# What does the helical patch on dicarbonyl/L-xylulose reductase ask of an antibody?

The surface in question is mostly helical and mixed in character. A greasy isoleucine sits near its middle, with arginines on one side, a lysine and a tryptophan on another, and aspartates in between. A binder therefore has to bury hydrophobic surface while keeping its charges in the right places.

The target is dicarbonyl and L-xylulose reductase, and this is the stretch modelled: MIAQGVPGAIVNVSSQASQRALRDHAVYCSTKSALDMLTKVMALELGPHKIRVNTVNPTVVMTDMGRINWSDPQKSAAMINRIPLGKFAEVDDVVNSILFLLSDRSAMTTGSSLVVDGGFLVS

The starting binder is an antibody Fv, heavy and light variable domains: VH: EVQLVESGGVLVKPGGSLKLSCAASGFTFSDSVMSWVRQTPEKRLEWVATILTDEDTTYYTDDVKGRFTVSRDNARNNLFLQMSHLRSEDTGIYYCSRFFFLGSLEFWGRGTTLTVSS VL: DIQMTQSPTSLSVSVGETVTITCRISENFDFSLAWYQQKEGKSPQLLVYAADLLADGVPSRFSGSGSGTQYSLKINSLQSEDFGNYYCQHLHDTSLTFGGGTKVEIK

In silico complex, binder last:
């Protein structure tokens, strides 16, 4: 971002969070914690340059790979039962959160982590 | 009880066409992502095609793109593989299978044998 | 393009021995690794999914392990019904890749 010479925003996205949430909840939580810390460090270092840094953490997104991974009805129902909003996120749900964090509507938001998981982590 | 029964495999000359079928029972077929996997005479397993539950979204291994079309009829619990421009390298046992979890294939049919030979 | 190298290609072993089969993946972005057993004249059957979870009905003498680019299937105290071919498999994006297979046969 600094090298581009544009006042800006960076959004870090956990590309592997959905797979890890299925496999091992503890590994997912550890990976998220490391990304949250990186986000805070980057926000602190880049803030003086007018660059905001935030993270979006999806859990399970129904990309085509996600639909393959969650093909089994019993596995998907068990996961959905742990999601307060009652469904998996779609790609557009994640994109909308990224667009918000890149836009001026989040101008005073930096160093934050936005979870797009339908409430999975608090369940 | 889950059952997958493939049919349609025969001897075909190179350049020929053939449609394979897979009859599914014992599970909600329309909710399952389905795949075709073939086994070569050398016993290697090769993924061929995947079709999602929407009946429209399909993926193919590069080797078969433009020659094979996977389709399904969710109302009749059937999976199909339309093959054209067959090559000797397409010879093998063709299995239909159901995805389970994290990309694994839990149920495999008994297979149908395709031989492409002059 | 994901390349998978499965080793060894074959094993000659006796009942009661411990067998280890290895699968290396050129790139790994997730935990989507499975192991299959195929007995002579039969279809493949799922043994292990998610690298180390046993499929229903699989005996506890089978175990999977590994992470990153290297994975193993272990058969403790091999039984006579365990002879056959073994395959690892990975899902990357929407594409499946199988290892070349390992034939486990009687010594």
């Amino acid at each position: 971002m600094i090298a581009q010479g544009v006042p800006g925003a960076i959004v870090n996205v956990s590309s592997q969070a959905s797979q890890r949430a299925l496999r091992d909840h503890a590994v997912y939580c550890s990976t998220k914690s490391a990304l949250d810390m990186l986000t805070k460090v980057m926000a602190l270092e880049l803030g003086p340059h007018k660059i905001r840094v935030n993270t979006v953490n999806p859990t399970v997104v129904m990309t085509d790979m996600g639909r393959i991974n969650w093909s089994d009805p019993q596995k998907s129902a068990a996961m959905i039962n742990r999601i307060p909003l009652g469904k998996f996120a779609e790609v557009d749900d994640v994109v909308n959160s990224i667009l918000f964090l890149l836009s001026d509507r989040s101008a005073m938001t930096t160093g934050s982590s936005l979870v797009v998981d339908g409430g999975f982590l608090v369940s | 009880e889950v059952q997958l029964v493939e049919s349609g495999g025969v001897l075909v000359k190179p350049g020929g066409s053939l449609k394979l079928s897979c009859a599914a029972s014992g599970f909600t077929f329309s909710d399952s992502v389905m795949s075709w996997v073939r086994q070569t005479p050398e016993k290697r397993l090769e993924w061929v095609a995947t079709i999602l539950t929407d009946e429209d979204t399909t993926y193919y291994t590069d080797d078969v793109k433009g020659r094979f079309t996977v389709s399904r009829d969710n109302a009749r619990n059937n999976l199909f593989l339309q093959m054209s421009h067959l090559r000797s390298e397409d010879t093998g046992i063709y299995y239909c299978s159901r995805f389970f979890f994290l990309g694994s294939l839990e149920f495999w049919g008994r297979g149908t044998t395709l031989t492409v030979s002059s | 393009d994901i390349q998978m190298t499965q080793s060894p290609t074959s094993l000659s072993v006796s009942v009661g021995e411990t067998v280890t089969i290895t699968c290396r993946i050129s790139e790994n972005f997730d935990f989507s690794l499975a192991w299959y057993q195929q007995k002579e004249g039969k279809s493949p059957q799922l043994l292990v999914y998610a690298a180390d979870l046993l499929a229903d009905g699989v005996p506890s003498r089978f175990s999977g392990s590994g992470s990153g680019t290297q994975y193993s299937l272990k058969i403790n105290s091999l039984q006579s019904e365990d002879f056959g071919n073994y395959y690892c498999q990975h899902l990357h994006d929407t594409s499946l890749t199988f290892g070349g297979g390992t034939k486990v046969e009687i010594k």

Nothing here was measured in a lab: the structures are predicted, and each verdict reflects how favorably the model rates the interface. Whether any of these antibodies really binds is unknown.

Antibody residues carry H: or L: for their chain, and residues without a prefix belong to the target. Numbering runs sequentially along each chain shown.

In the starting model, the heavy chain covers the center. H:V33 and H:L52 pack against I68, H:Y59 hydrogen-bonds to D64, and the third heavy loop (H:F99 to H:L102) reaches I68, N69, W70, D72 and K75. The light chain handles the arginines: L:F31 packs on R20 and R23, and L:D52 forms a salt bridge with R23. Each candidate below is built on the baseline, meaning the best design so far.

## 1. H: G to N at position 103

The predicted interface score for H:G103N is likely much worse than that of the baseline, which stays as it is. H:G103 sits in the third heavy loop and only grazes I68 and N69. With asparagine there, the model no longer settles on a trustworthy way of docking, so there are no new contacts to read. Glycine has no side chain and is unusually flexible, so a likely reason is that this tight spot tolerates neither the added bulk nor the lost freedom.

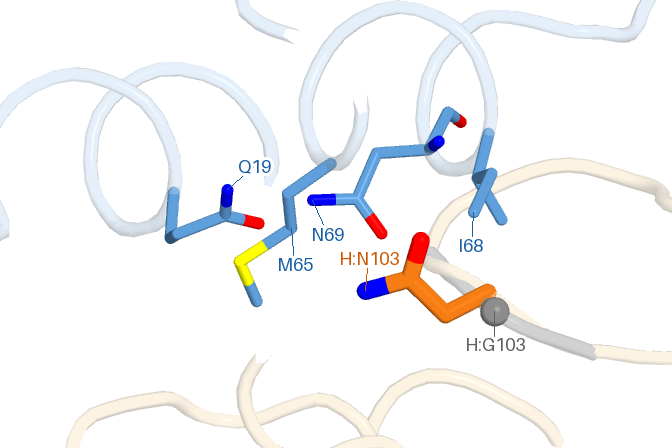
H:G103N laid onto the earlier design's pose near Q19, M65, I68 and N69, with the old side chain in gray, the new one in orange and the target in blue. Dashes in these pictures mark polar contacts in a single prediction; only those that persist from model to model count as bonds in the text.

## 2. H: F to N at position 99, L: F to Y at position 31, L: Y to H at position 49

Binding to the target under these three swaps together is predicted to be badly impaired, and the baseline is kept. Before the change, H:F99 packs on I68, L:F31 packs on R20 and R23, and L:Y49 lightly touches K75. Afterwards no dependable pose remains. Polar asparagine is a poor match for greasy I68, which may contribute, but the three swaps came together and the blame can't be divided.

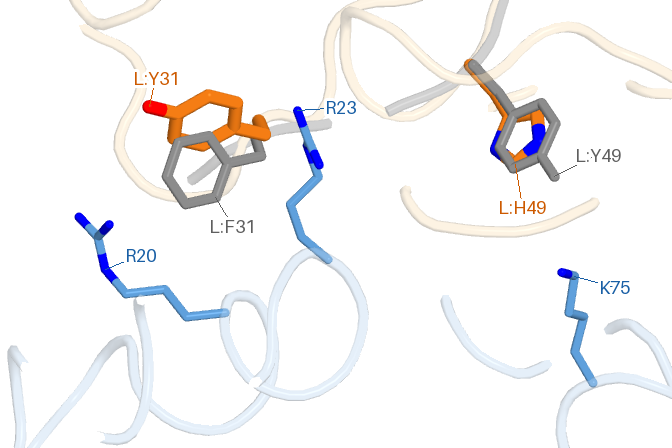
L:F31Y and L:Y49H laid onto the earlier design's pose, beside R20, R23 and K75.

## 3. H: F to L at position 100

The predicted binding call for H:F100L against the target is a loss, and a large one, so the baseline doesn't move. H:F100 lies in the third heavy loop, packing on D72 and K75 while its backbone hydrogen-bonds with the backbone of D72. Leucine could in principle make that same backbone bond, yet the model loses confidence in the whole arrangement. Leucine is still hydrophobic but lacks the flat aromatic ring, which may be what K75 needs beside it.

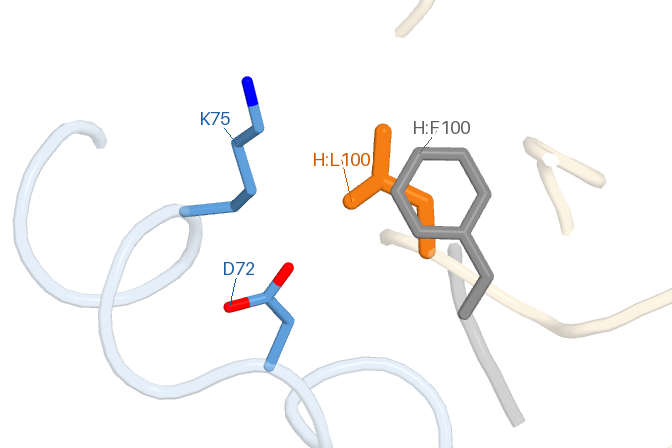
H:F100L beside D72 and K75.

## 4. H: V to G at position 33

Tried H:V33G; binding to the target drops sharply, per model, and valine stays in the baseline. H:V33, in the first heavy loop, packs on I68 and S71, and its backbone hydrogen-bonds to S71. The glycine version gives no reliable placement on the target. Glycine brings no side chain at all, so the probable cost is the hydrophobic cover over I68.

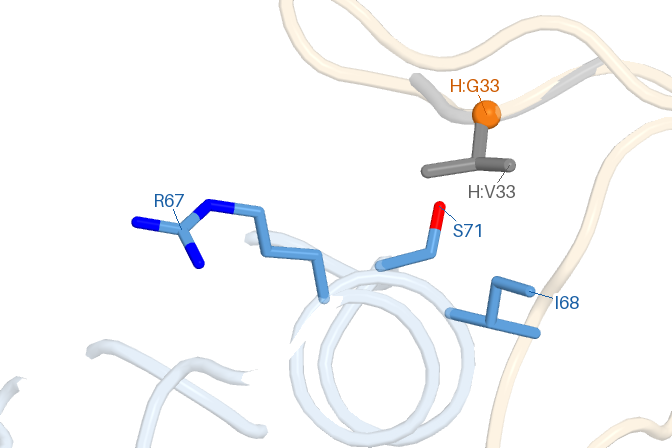
H:V33G laid onto the earlier design's pose, near R67, I68 and S71.

## 5. H: L to D at position 52

The predicted interface score for H:L52D is likely far worse than that of the baseline, which carries on unchanged. H:L52 belongs to the second heavy loop and packs on D64 and I68. Aspartate is a doubtful replacement on both counts: it is charged where I68 offers grease, and negative where D64 is already negative. That clash of character is a reasonable inference for why the docking falls apart in the model.

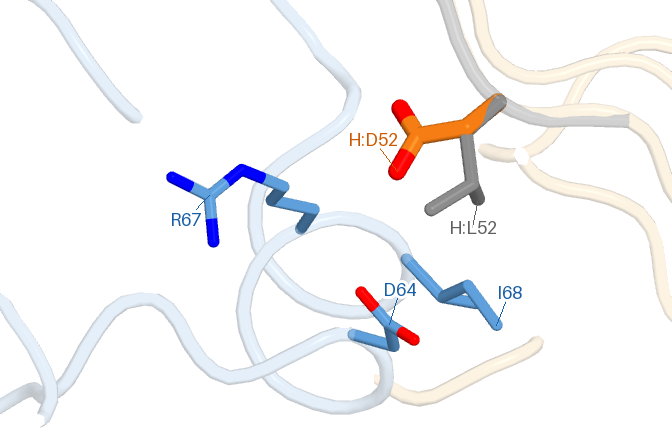
H:L52D laid onto the earlier design's pose, near D64, R67 and I68.

## 6. H: S to D at position 32

Binding to the target under H:S32D is predicted to be severely impaired, so serine remains in the baseline. H:S32, in the first heavy loop, makes only slight contact with S71, so little is lost by removing it. The trouble more likely comes from what is added: a negative charge close to D72, which is negative too. No credible bound pose comes back to confirm this.

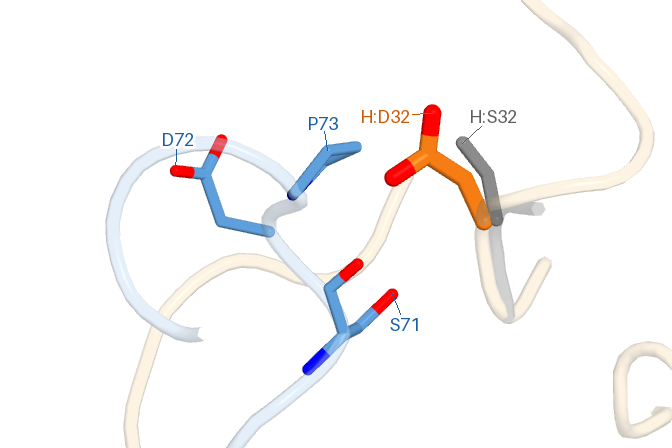
H:S32D laid onto the earlier design's pose, near S71, D72 and P73.

## 7. H: L to W at position 52

The predicted binding call for H:L52W against the target is a large loss, and the baseline holds. This is the same second-loop position that packs on D64 and I68, now given a big aromatic side chain instead of a charged one. Tryptophan suits a greasy neighbor like I68 in principle, so polarity isn't the obvious problem. Its size may be, but without a dependable pose that remains a guess.

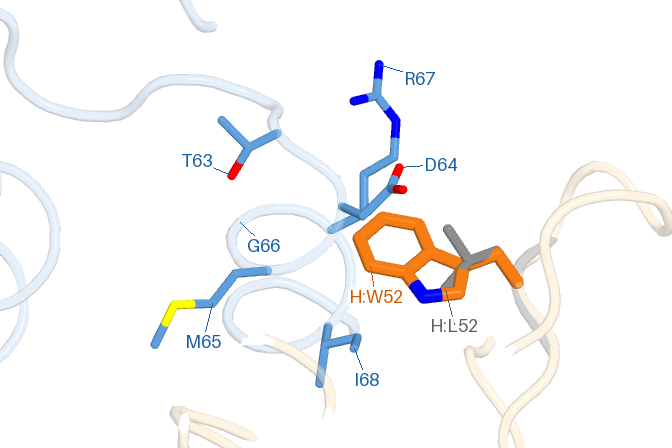
H:L52W laid onto the earlier design's pose, with T63, D64, M65, G66, R67 and I68 of the target.

## 8. H: D to A at position 31, F to Y at position 100, G to N at position 103

Tried these three heavy-chain swaps together; binding to the target drops heavily, per model, and none is carried forward. In the baseline, H:D31 lightly touches S71 and P73, H:F100 packs on D72 and K75, and H:G103 grazes I68 and N69. The candidate has no pose worth trusting. H:G103N did just as badly alone, so it could account for this result, which leaves H:D31A and H:F100Y unjudged.

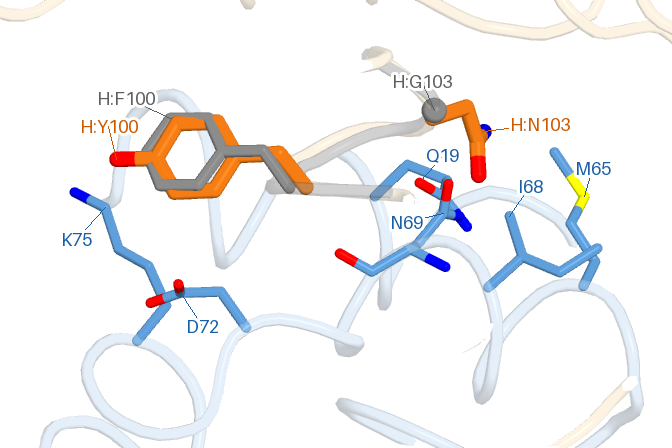
H:F100Y and H:G103N laid onto the earlier design's pose, near Q19, M65, I68, N69, D72 and K75.

## 9. H: F to Y at position 99

The predicted interface score for H:F99Y is likely far worse than that of the baseline, which keeps its phenylalanine. H:F99 packs on I68 from the third heavy loop. Tyrosine keeps the aromatic ring and adds only a hydroxyl, but the model can't place the result with confidence. The inference is that a polar group is unwelcome against this hydrophobic part of the target.

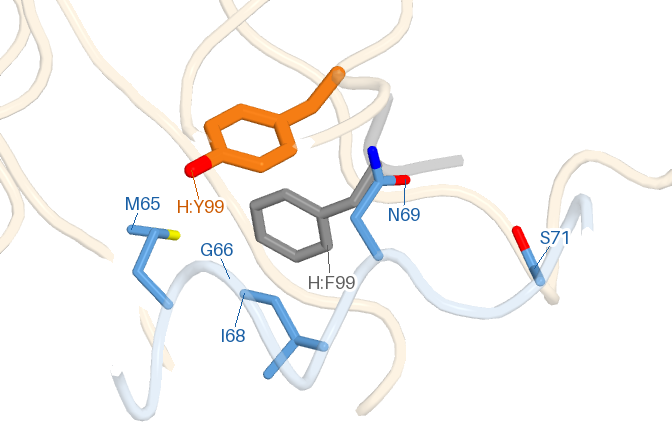
H:F99Y near M65, G66, I68, N69 and S71.

## 10. L: F to Q at position 31

Binding to the target under L:F31Q is predicted to be improved, and this candidate becomes the new baseline. L:F31, in the first light loop, packs on R20 and R23, while L:Q31 has no lasting contact with the target. The gains are next door: L:Y49 now hydrogen-bonds to and packs on K75, and L:L53 packs on R23. L:T94 gives up its contact with D64. Perhaps the slimmer, polar glutamine gives its neighbors room.

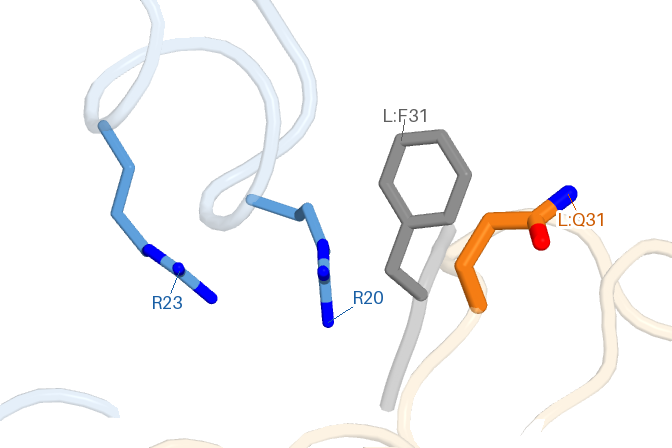
L:F31Q near R20 and R23.

## 11. H: D to Q at position 31, H: F to H at position 100, L: D to E at position 52

The predicted binding call for this trio against the target is a large loss, so the baseline with L:Q31 stands. There, H:D31 lightly touches S71, H:F100 packs on D72 and K75, and L:D52 forms salt bridges with R20 and R23. Glutamate keeps the negative charge but is longer, and histidine is more polar than phenylalanine. Either might matter, but the swaps arrived together and no reliable pose separates them.

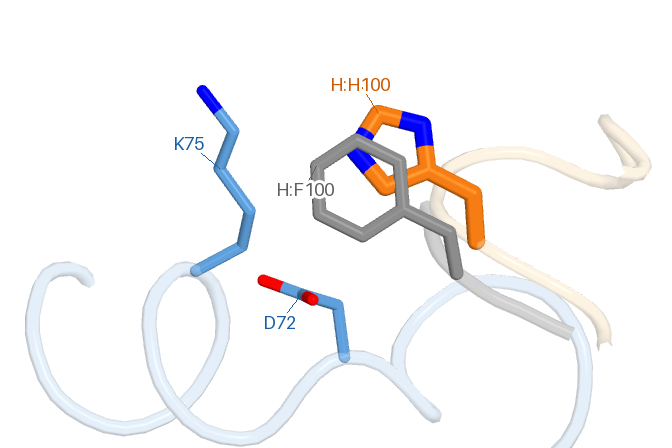
H:F100H beside D72 and K75.

## 12. H: V to F at position 33, L to F at position 52, Y to F at position 59

Tried three phenylalanines at once; binding to the target rises, per model, and all three enter the baseline. H:F33 still packs on I68 and S71 and adds R67, though the backbone hydrogen bond to S71 is gone. H:F52 keeps D64 and I68 and also gains R67. H:F59 still packs on D64 but loses tyrosine's hydrogen bond to it. Broader aromatic cover over I68 and R67 plausibly outweighs the lost polar contacts, though no single swap can claim the credit.

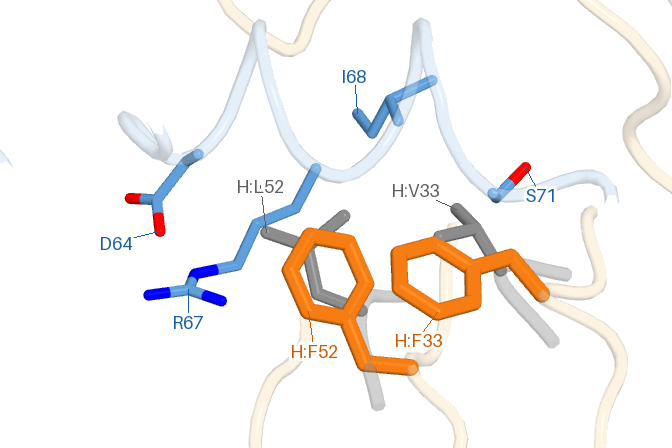
H:V33F and H:L52F near D64, R67, I68 and S71.

## 13. L: L to F at position 91

The predicted interface score for L:L91F is likely worse than that of the baseline, so leucine stays. L:L91, in the third light loop, packs on M65 and I68. Phenylalanine keeps both contacts and adds N69, so the contact list doesn't explain the decline. The larger ring may fit less comfortably, but that is only a possibility.

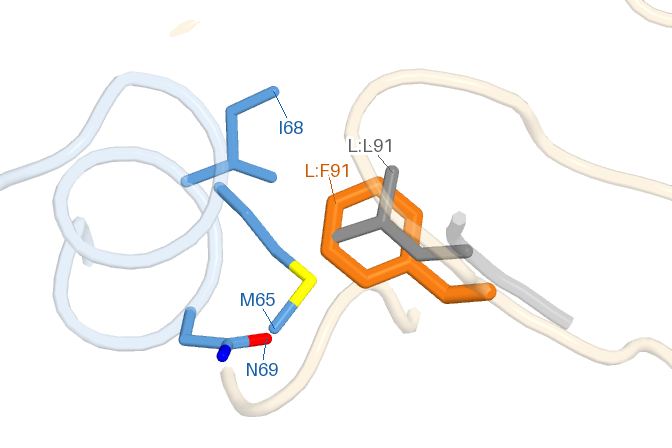
L:L91F near M65, I68 and N69.

## 14. H: D to N at position 31, F to Q at position 52, F to L at position 100

Binding to the target under these three swaps is predicted to be gravely impaired, and the baseline is untouched. It has H:D31 lightly touching S71, H:F52 packing on D64, R67 and I68, and H:F100 on D72 and K75. The model finds no convincing pose for the candidate. H:F100L alone was also a large loss on an earlier baseline, so it may explain much of this. The shares of the other two stay unknown.

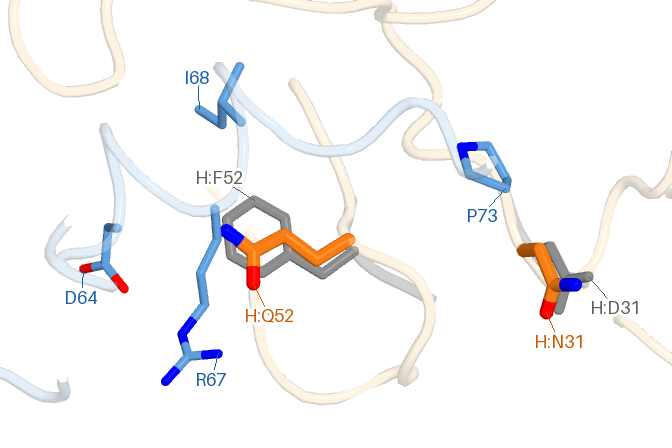
H:F52Q and H:D31N laid onto the earlier design's pose, near D64, R67, I68 and P73.

## 15. H: S to Y at position 32

The predicted binding call for H:S32Y against the target is a gain, and tyrosine joins the baseline. H:S32 had no lasting contact with the target, whereas H:Y32 packs on P73. There is a price: H:F52 no longer packs on D64, and H:F100 loses its backbone hydrogen bond with D72. A tyrosine ring is a natural partner for proline, which probably helps tip the balance.

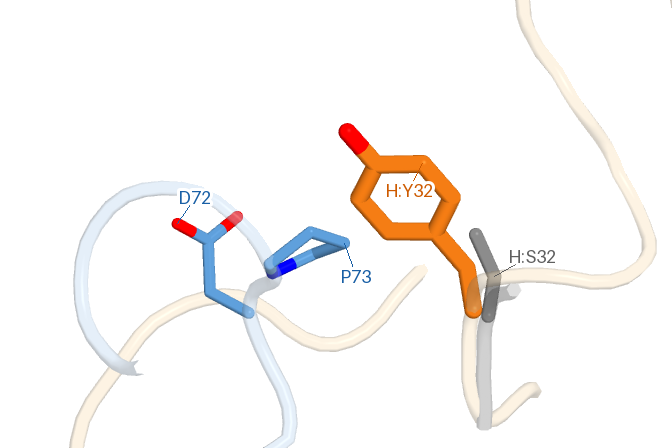
H:S32Y near D72 and P73.

## The final design

The best design overall is this last baseline, with L:F31Q, H:V33F, H:L52F, H:Y59F and H:S32Y. It is predicted to be far better than the starting antibody, though confidence in the modelled interface is only moderate.

The final sequence: VH: EVQLVESGGVLVKPGGSLKLSCAASGFTFSDYFMSWVRQTPEKRLEWVATIFTDEDTTFYTDDVKGRFTVSRDNARNNLFLQMSHLRSEDTGIYYCSRFFFLGSLEFWGRGTTLTVSS VL: DIQMTQSPTSLSVSVGETVTITCRISENFDQSLAWYQQKEGKSPQLLVYAADLLADGVPSRFSGSGSGTQYSLKINSLQSEDFGNYYCQHLHDTSLTFGGGTKVEIK

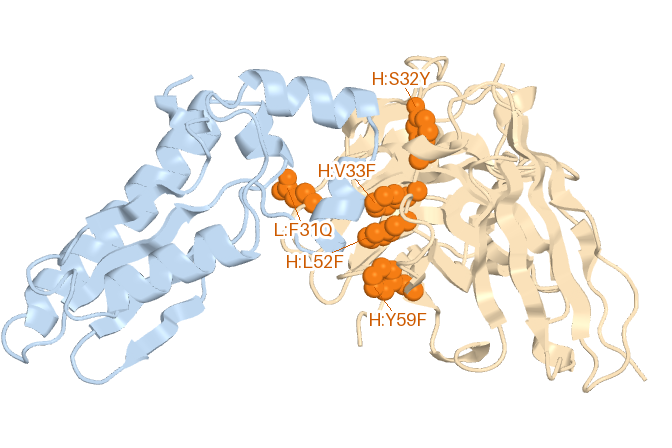
The whole final complex, with the target in pale blue, the binder in pale orange and the side chains that differ from the start as orange spheres.

## What this patch wants from a binder

The predictions favor a broad aromatic face from the heavy chain. Around I68 and R67, phenylalanine at H:33 and H:52 does well as part of a set with H:F59. At H:52, aspartate and tryptophan each fail alone, so neither charge nor simply more bulk is the answer. At H:99, keep phenylalanine, since even tyrosine is predicted to cost a great deal.

Near D72 and K75, H:F100 looks hard to replace. Leucine fails alone, while tyrosine and histidine were seen only in failing combinations. Keep glycine at H:103. At H:32, an aromatic tyrosine that can reach P73 is favored, and a negative charge is not.

On the light chain, glutamine suits position 31 better than phenylalanine, leaving L:Y49 to meet K75 and L:D52 to pair with R23. Leucine is preferred at L:91. Every swap at H:31, and the glutamate at L:52, came bundled with others, so those positions remain open questions.